# Designing a minibinder against a phosphotransferase EIIB protein

The target is the phosphotransferase system EIIB component type 2/3 domain-containing protein from Eubacteriales.

Target sequence: MLKIIVVCGMGLGSSHYISMNVIDILKSHEIHANVENCDLLSAFSKEGHIFIGADYFMEQLEDQPFKVCLDDLFDKEELEKKLLEAVDSFYESN

Starting binder sequence: SSPEERIIELIRRELPPPQYRELKIIVRQLAADLDHMRGVFSFMLNVVKGSGGPDQTLIRVYERILEILN

Predicted complex (target, then binder):
């Protein structure tokens, strides 16, 4: 099962907003995945297939091979494009 | 001063540095569309209010942001 991790800040509620958009995109493309939120500190030890977040957070996750680095966290078009590219790349590699 | 500038000054003054730094990024990303920013902060306010052990300072700041955007 594909596992997607949304990494965001310190209890601000923004990771839930981003996760809602991720779930909507996955549903609209009939992609089955588990979507979880975590803060950056938890993300260092988190197991997942694709990690999503701002460049600031993603650059700190050095060992994660599939990262969706968002320039604008609230641009749904950017998110959809980059998320679908990452899902395709994951399945082509596994 | 613009709503963006007033909000950034508010969060700088009222919130611990880690929250301020992340919210500043969010505010700047949303500044081009203030109606969208209001929707995002309204959503985030509801999330924070519903958490177990809500951050009262953050709630008050989000409510103040929504007043600035009103």
């Amino acid at each position: 099962m594909l596992k997607i991790i949304v990494v965001c800040g310190m209890g601000l509620g923004s990771s839930h907003y981003i996760s809602m958009n991720v779930i909507d995109i996955l549903k609209s493309h009939e992609i089955h995945a588990n979507v979880e939120n975590c803060d950056l500190l938890s993300a260092f030890s988190k197991e997942g297939h694709i990690f999503i977040g701002a460049d600031y957070f993603m650059e700190q996750l050095e060992d994660q091979p599939f990262k969706v680095c968002l320039d604008d966290l609230f641009d749904k078009e950017e998110l959809e494009k980059k998320l679908l590219e990452a899902v395709d790349s994951f399945y082509e590699s596994n | 001063s613009s709503p963006e500038e007033r909000i950034i000054e508010l969060i700088r003054r009222e919130l611990p540095p880690p929250q301020y730094r992340e919210l500043k990024i969010i505010v700047r990303q949303l500044a081009a569309d203030l109606d969208h920013m209001r929707g995002v902060f309204s959503f985030m306010l509801n999330v924070v209010k519903g958490s177990g052990g809500p951050d009262q300072t953050l709630i008050r700041v989000y409510e103040r942001i929504l007043e600035i955007l009103n």

Every structure and every effect on binding described here comes from a computer prediction and its scoring of the interface, not from measurement.

## Beside the target's Met10 and Leu12

Variant 1. How does Gln19Lys, in the binder's second helix, compare with the starting design?

Result: It scores above the start and becomes the incumbent, the design that the next mutation is made on. Gln19 rests against target Leu12, whereas Lys19 reaches both Leu12 and Met10. Lysine carries its charge at the end of a long hydrocarbon stem, which may suit these two nonpolar loop residues.

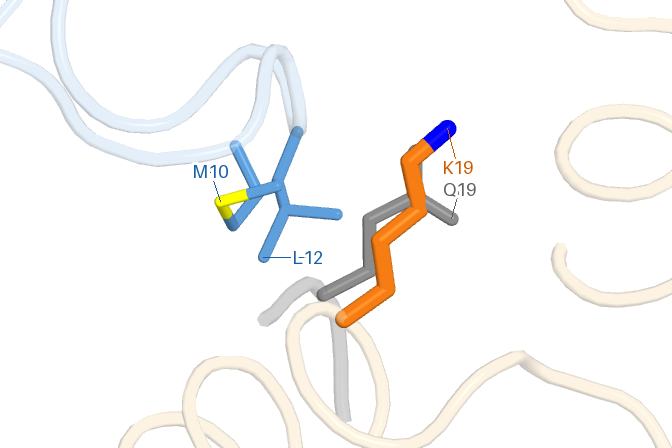
Gln19Lys, with the old side chain in gray, the new one in orange, and target Met10 and Leu12 in blue. Here and below, any dashes link polar atoms that lie close in one sampled model; the description keeps to bonds found in a majority of the models.

Variant 2. What happens when Lys19Glu reverses the charge at that position?

Result: The variant is inferior by the score, so Lys19 stays. Glu19 touches target Leu12 but not Met10, and binder Glu22 also stops packing against Met10. Both glutamine and glutamate fall short of that methionine, so reach may explain the preference for lysine, although charge could contribute.

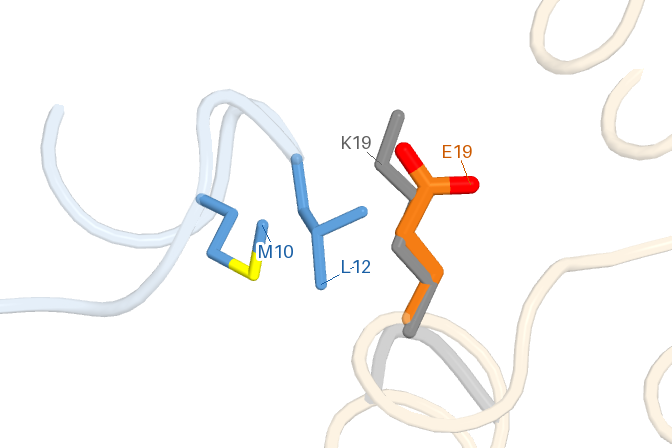
Lys19Glu beside target Met10 and Leu12.

## Around the target's Tyr17 and Phe74, and the Met10 loop

Variant 3. In the binder's third helix, what does Val40Phe do?

Result: It scores far below the incumbent and is dropped. Val40 sits against target Tyr17 and Phe74. With phenylalanine, the binder cannot be placed reliably, so there are no new contacts to interpret. The ring may simply be too large for a space that valine fits.

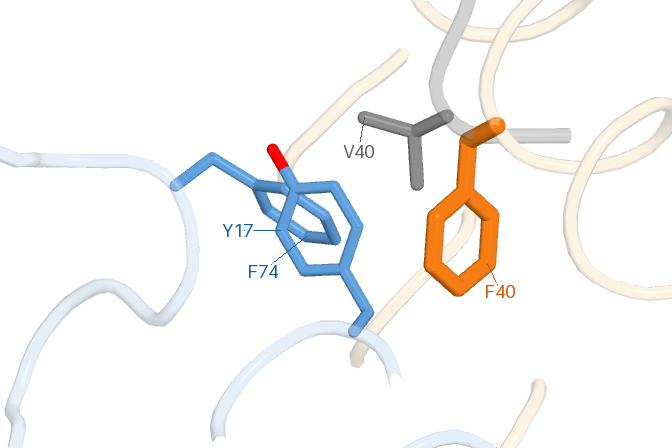
Val40Phe with target Tyr17 and Phe74.

Variant 4. One helical turn away, how does His36Gln fare?

Result: It is superior by the score and is carried forward. His36 hydrogen-bonds to target Tyr17 and leans on Phe74, while Gln36 instead bonds to the Phe74 backbone. Binder Gln29 also gains a contact with that phenylalanine. The flexible amide may find a more comfortable geometry than the histidine ring.

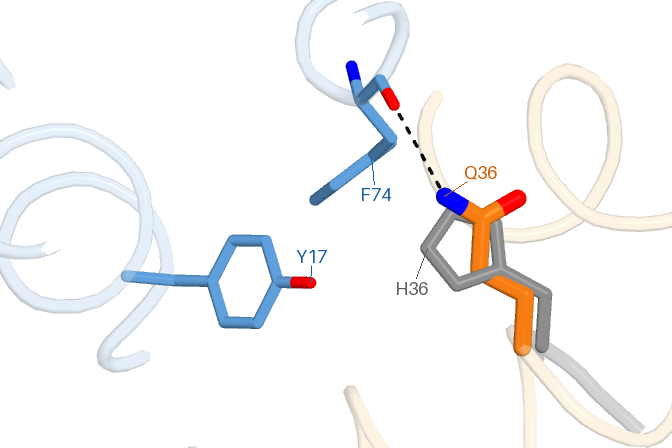
His36Gln near target Tyr17 and Phe74.

Variant 5. Phe43Thr puts a small polar side chain farther along the third helix. What follows?

Result: The variant is far inferior by the score, and Phe43 is retained. The ring spans His16, Tyr17 and Met20 on a target helix, but threonine reaches only Tyr17. Binder Pro18 also parts from target Met10, and binder Gln29 from target Phe74. This broad patch appears to need a large side chain to cover it.

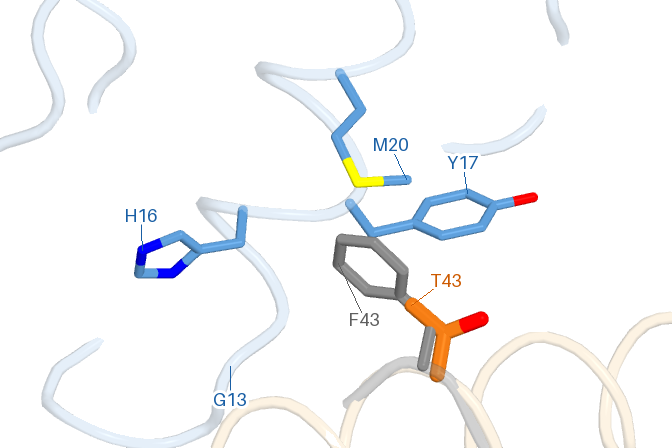
Phe43Thr with target Gly13, His16, Tyr17 and Met20.

Variant 6. Back on the binder's second helix, where does Glu22Thr rank?

Result: It scores far below the incumbent, which keeps Glu22. The glutamate lies along target Gly9, Met10 and Leu12 and hydrogen-bonds to the Met10 backbone. Threonine keeps only Leu12, probably because it is too short to reach the rest. Binder Gln29 also loses its packing against target Phe74, and binder Gln36 its hydrogen bond there.

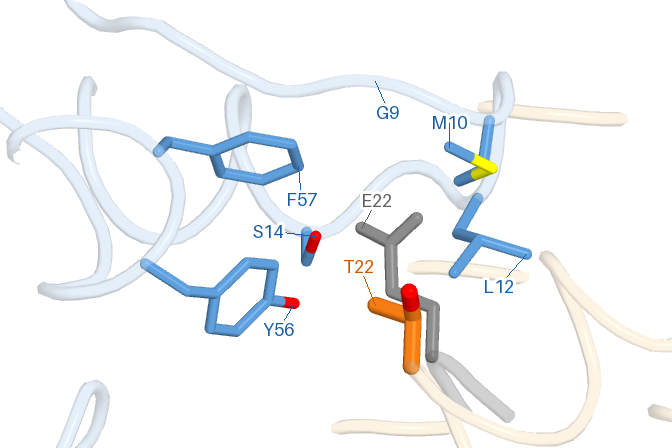
Glu22Thr with target Gly9, Met10, Leu12, Ser14, Tyr56 and Phe57.

Variant 7. What is the effect of Leu30Val, an exchange of aliphatic residues in the same helix?

Result: It is far inferior by the score, so Leu30 remains. Either side chain touches target Phe74, but with valine, binder Gln29 loses Phe74 and binder Val40 loses target Tyr17. Valine is shorter and less suited to helices, so it may shift the surrounding packing. The contacts only partly explain so large a drop.

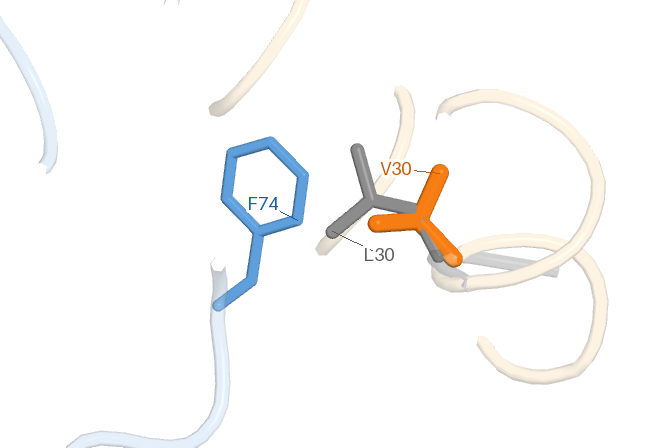
Leu30Val next to target Phe74.

Variant 8. How does the design respond to Gln36Phe, which trades an amide for an aromatic ring?

Result: It scores above the incumbent and replaces it. Phe36 gives up the hydrogen bond to the target's Phe74 backbone and lies against both Tyr17 and Phe74, while binder Gln29 loses its Phe74 contact. Nonpolar packing against this aromatic pair seems to be worth more than the hydrogen bond offered by either histidine or glutamine.

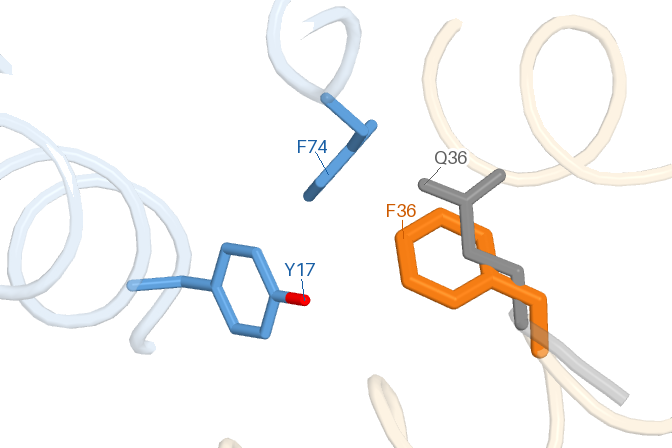
Gln36Phe with target Tyr17 and Phe74.

## Outside the contact surface

Variant 9. What does Gln56Glu do in the binder's fourth helix?

Result: It scores about level with the incumbent and is not adopted. Neither residue makes lasting contact with the target, which probably explains why the added charge matters so little.

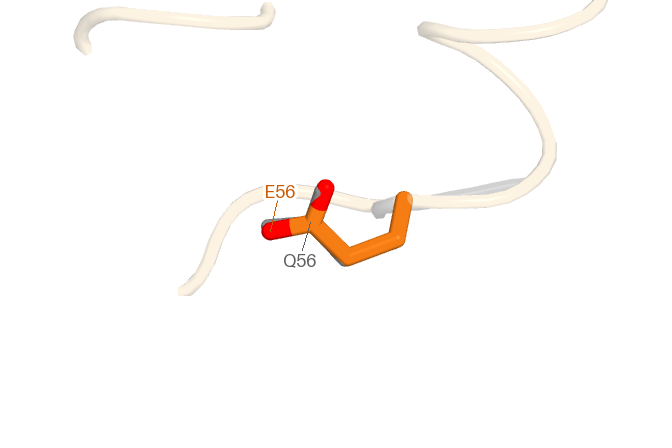
Gln56Glu, with no target residue near enough to draw.

Variant 10. And Leu45Ile, in the third helix?

Result: The score is essentially unchanged, and Leu45 stays. Neither isomer consistently touches the target, and the binder appears to accommodate either shape.

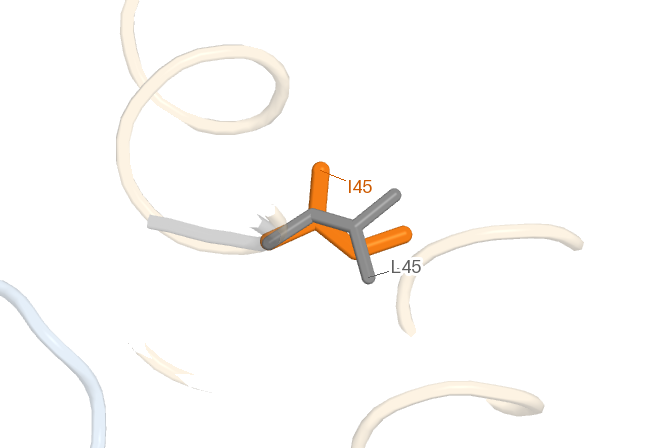
Leu45Ile, with no target residue in drawing range.

## The target's loop backbones and the binder's first helix

Variant 11. Gln29Asn shortens a second-helix side chain by one carbon. How does it compare?

Result: It scores far below the incumbent and is set aside. Gln29 hydrogen-bonds to the backbone of target Asp71 and Leu73 while resting on Asp72. Asn29 only grazes Asp71 and Asp72. The amide group is the same, so the likely problem is that it no longer reaches its partners.

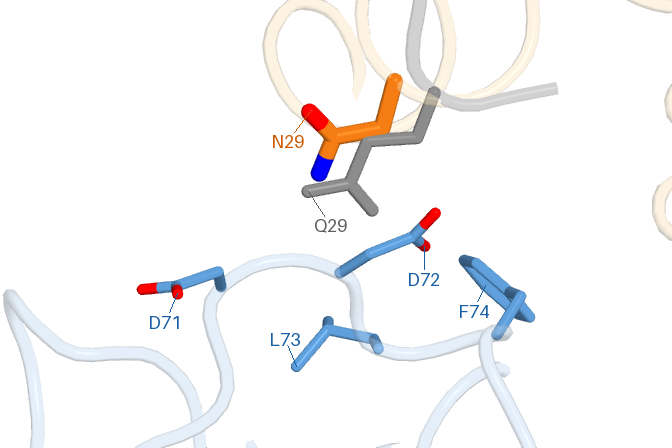
Gln29Asn with target Asp71, Asp72, Leu73 and Phe74.

Variant 12. What comes of Glu22Ala, which leaves a helix-favoring methyl group at this position?

Result: The variant is far inferior by the score, and Glu22 is kept. In the incumbent, it bonds to the backbone of target Gly9 and Met10 and also touches Leu12 and Phe57. Alanine merely brushes Met10 and Leu12, and binder Ile25 loses target Tyr56. Together with the threonine variant, this suggests that the loop needs a long side chain able to accept backbone hydrogen bonds.

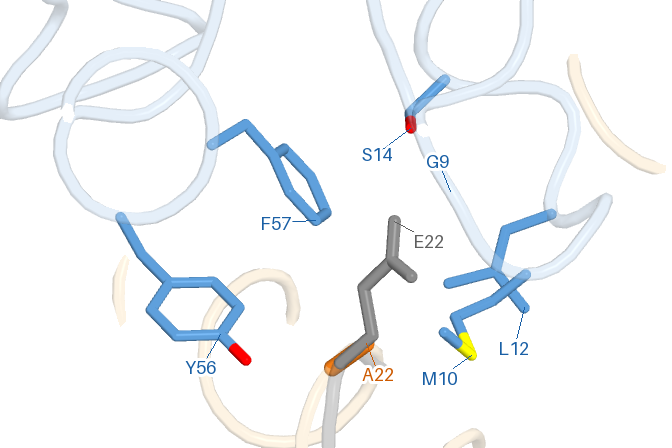
Glu22Ala with target Gly9, Met10, Leu12, Ser14, Tyr56 and Phe57.

Variant 13. How does Ile11Ala, in the binder's first helix, fare?

Result: It is superior by the score and becomes the incumbent. Neither residue has a stable contact with the target, and the only change at the interface is that binder Glu22 no longer touches target Phe57. The contacts do not explain the gain. A subtle adjustment among the binder's helices is one possibility.

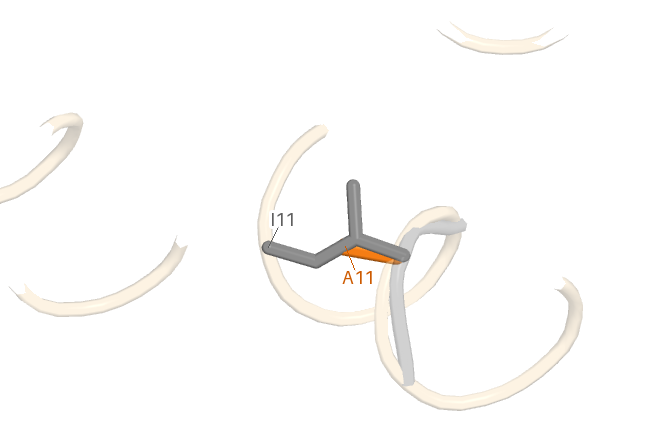
Ile11Ala, with no target residue close enough to show.

## Around the target's Leu12 and the Asp71 loop

Variant 14. In the binder's fourth helix, what is the effect of Tyr62Met?

Result: It scores far below the incumbent, so Tyr62 stays. The tyrosine hydrogen-bonds to the backbone of target Leu12, whereas methionine only lies against that residue. Binder Met44 and Val48 gain contact with Leu12, and binder Leu23 loses it. The added nonpolar contact apparently cannot replace a hydroxyl held in position by a rigid ring.

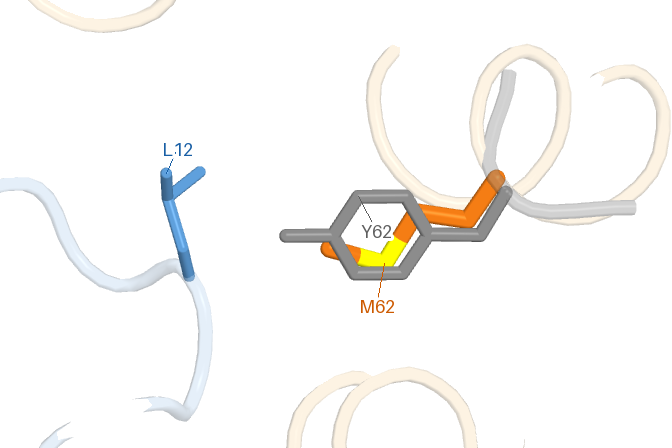
Tyr62Met beside target Leu12.

Variant 15. What about a branched side chain there, with Tyr62Leu?

Result: This too is far inferior by the score and is discarded. Leu62 has no persistent contact with the target. Again binder Met44 gains target Leu12 while binder Leu23 loses it. Both replacements point to the hydrogen bond, although neither separates the loss of the hydroxyl from the loss of the ring.

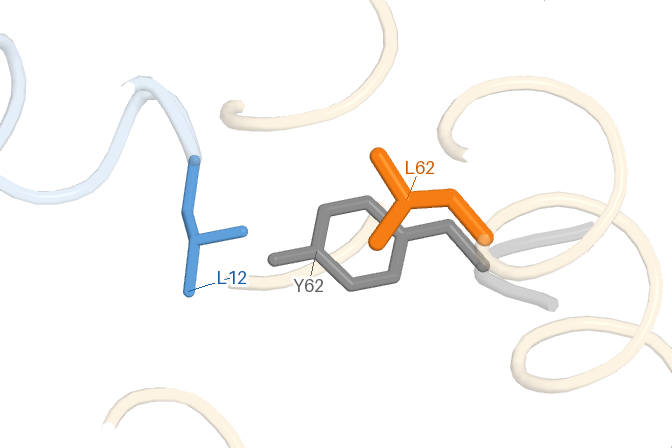
Tyr62Leu beside target Leu12.

Variant 16. Gln29Tyr places a large polar ring on the second helix. Where does it rank?

Result: It scores far below the incumbent, which retains Gln29. Tyrosine keeps the bond to the target's Asp71 backbone and touches Asp72, Leu73 and Phe74, but the bond to Leu73 is gone. As with asparagine, the likely cost is breaking up the pair of backbone bonds that glutamine's length and amide allow.

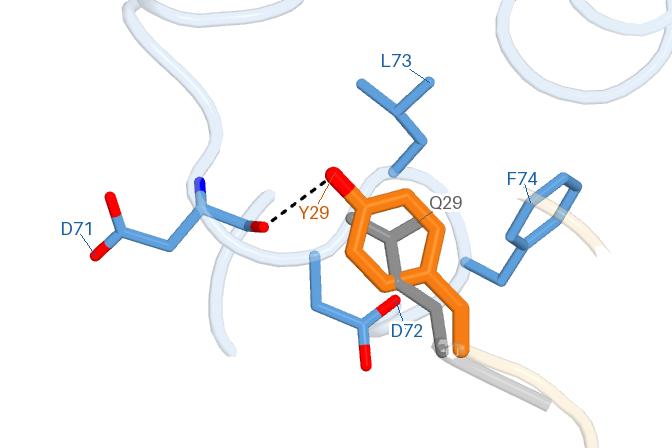
Gln29Tyr with target Asp71, Asp72, Leu73 and Phe74.

Variant 17. How does Leu23Met, also in the second helix, compare?

Result: It is on a par with the incumbent by the score, and Leu23 is kept. Both side chains touch target Leu12, and with methionine, binder Ile26 touches it too. Either of these similarly sized nonpolar residues seems to serve.

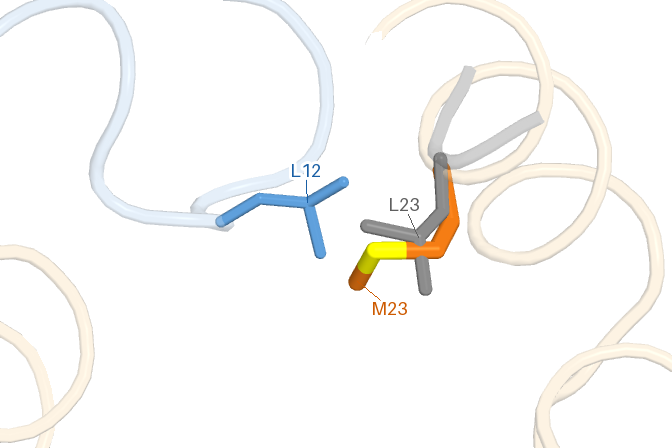
Leu23Met next to target Leu12.

Variant 18. What does Leu58Asn do in the fourth helix?

Result: It is far inferior by the score and is not kept. Leu58 nestles against target Leu12, while Asn58 only skims Gly11. A polar amide is probably a poor partner for the target's leucine, and asparagine may also weaken the binder's helix.

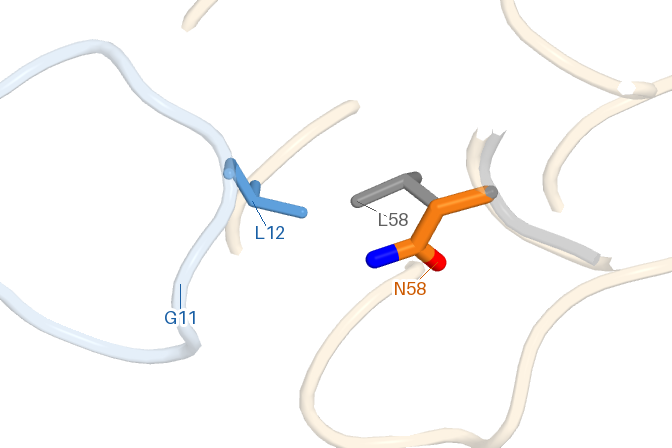
Leu58Asn with target Gly11 and Leu12.

## The interface as a whole

The best design carries Ile11Ala+Gln19Lys+His36Phe, with position 36 reached by way of glutamine. It scores far above the starting design, and its interface is predicted with confidence.

Final binder sequence: SSPEERIIELARRELPPPKYRELKIIVRQLAADLDFMRGVFSFMLNVVKGSGGPDQTLIRVYERILEILN

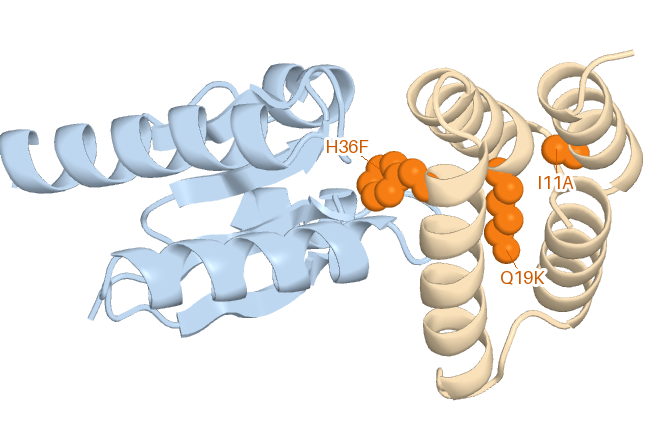
The final complex, with the target in pale blue, the binder in pale orange, and the side chains that differ from the start as orange spheres.

The predictions favor a binder that hydrogen-bonds to the backbone of the target's loops through side chains of the right length. Binder Glu22 serves target Met10, binder Gln29 serves target Asp71 and Leu73, and binder Tyr62 serves target Leu12. Every replacement tried at these positions greatly weakens predicted binding, even when it adds other contacts.

Around those bonds, the predictions favor closely fitted nonpolar packing. Target Leu12 is well served by leucine at binder position 58, leucine or methionine at 23, and lysine at 19, which also reaches target Met10. The target's Tyr17 and Phe74 region favors phenylalanine at binder positions 36 and 43, leucine at 30 and a compact valine at 40. Away from the interface, alanine is preferred to isoleucine at binder position 11, for reasons the contacts leave open.

The binder changes to avoid, by these predictions, are shortening the side chains at 22, 29, 30 or 43, placing a bulky ring at 29 or 40, exchanging Tyr62 for a purely nonpolar residue, and introducing glutamate at 19 or asparagine at 58.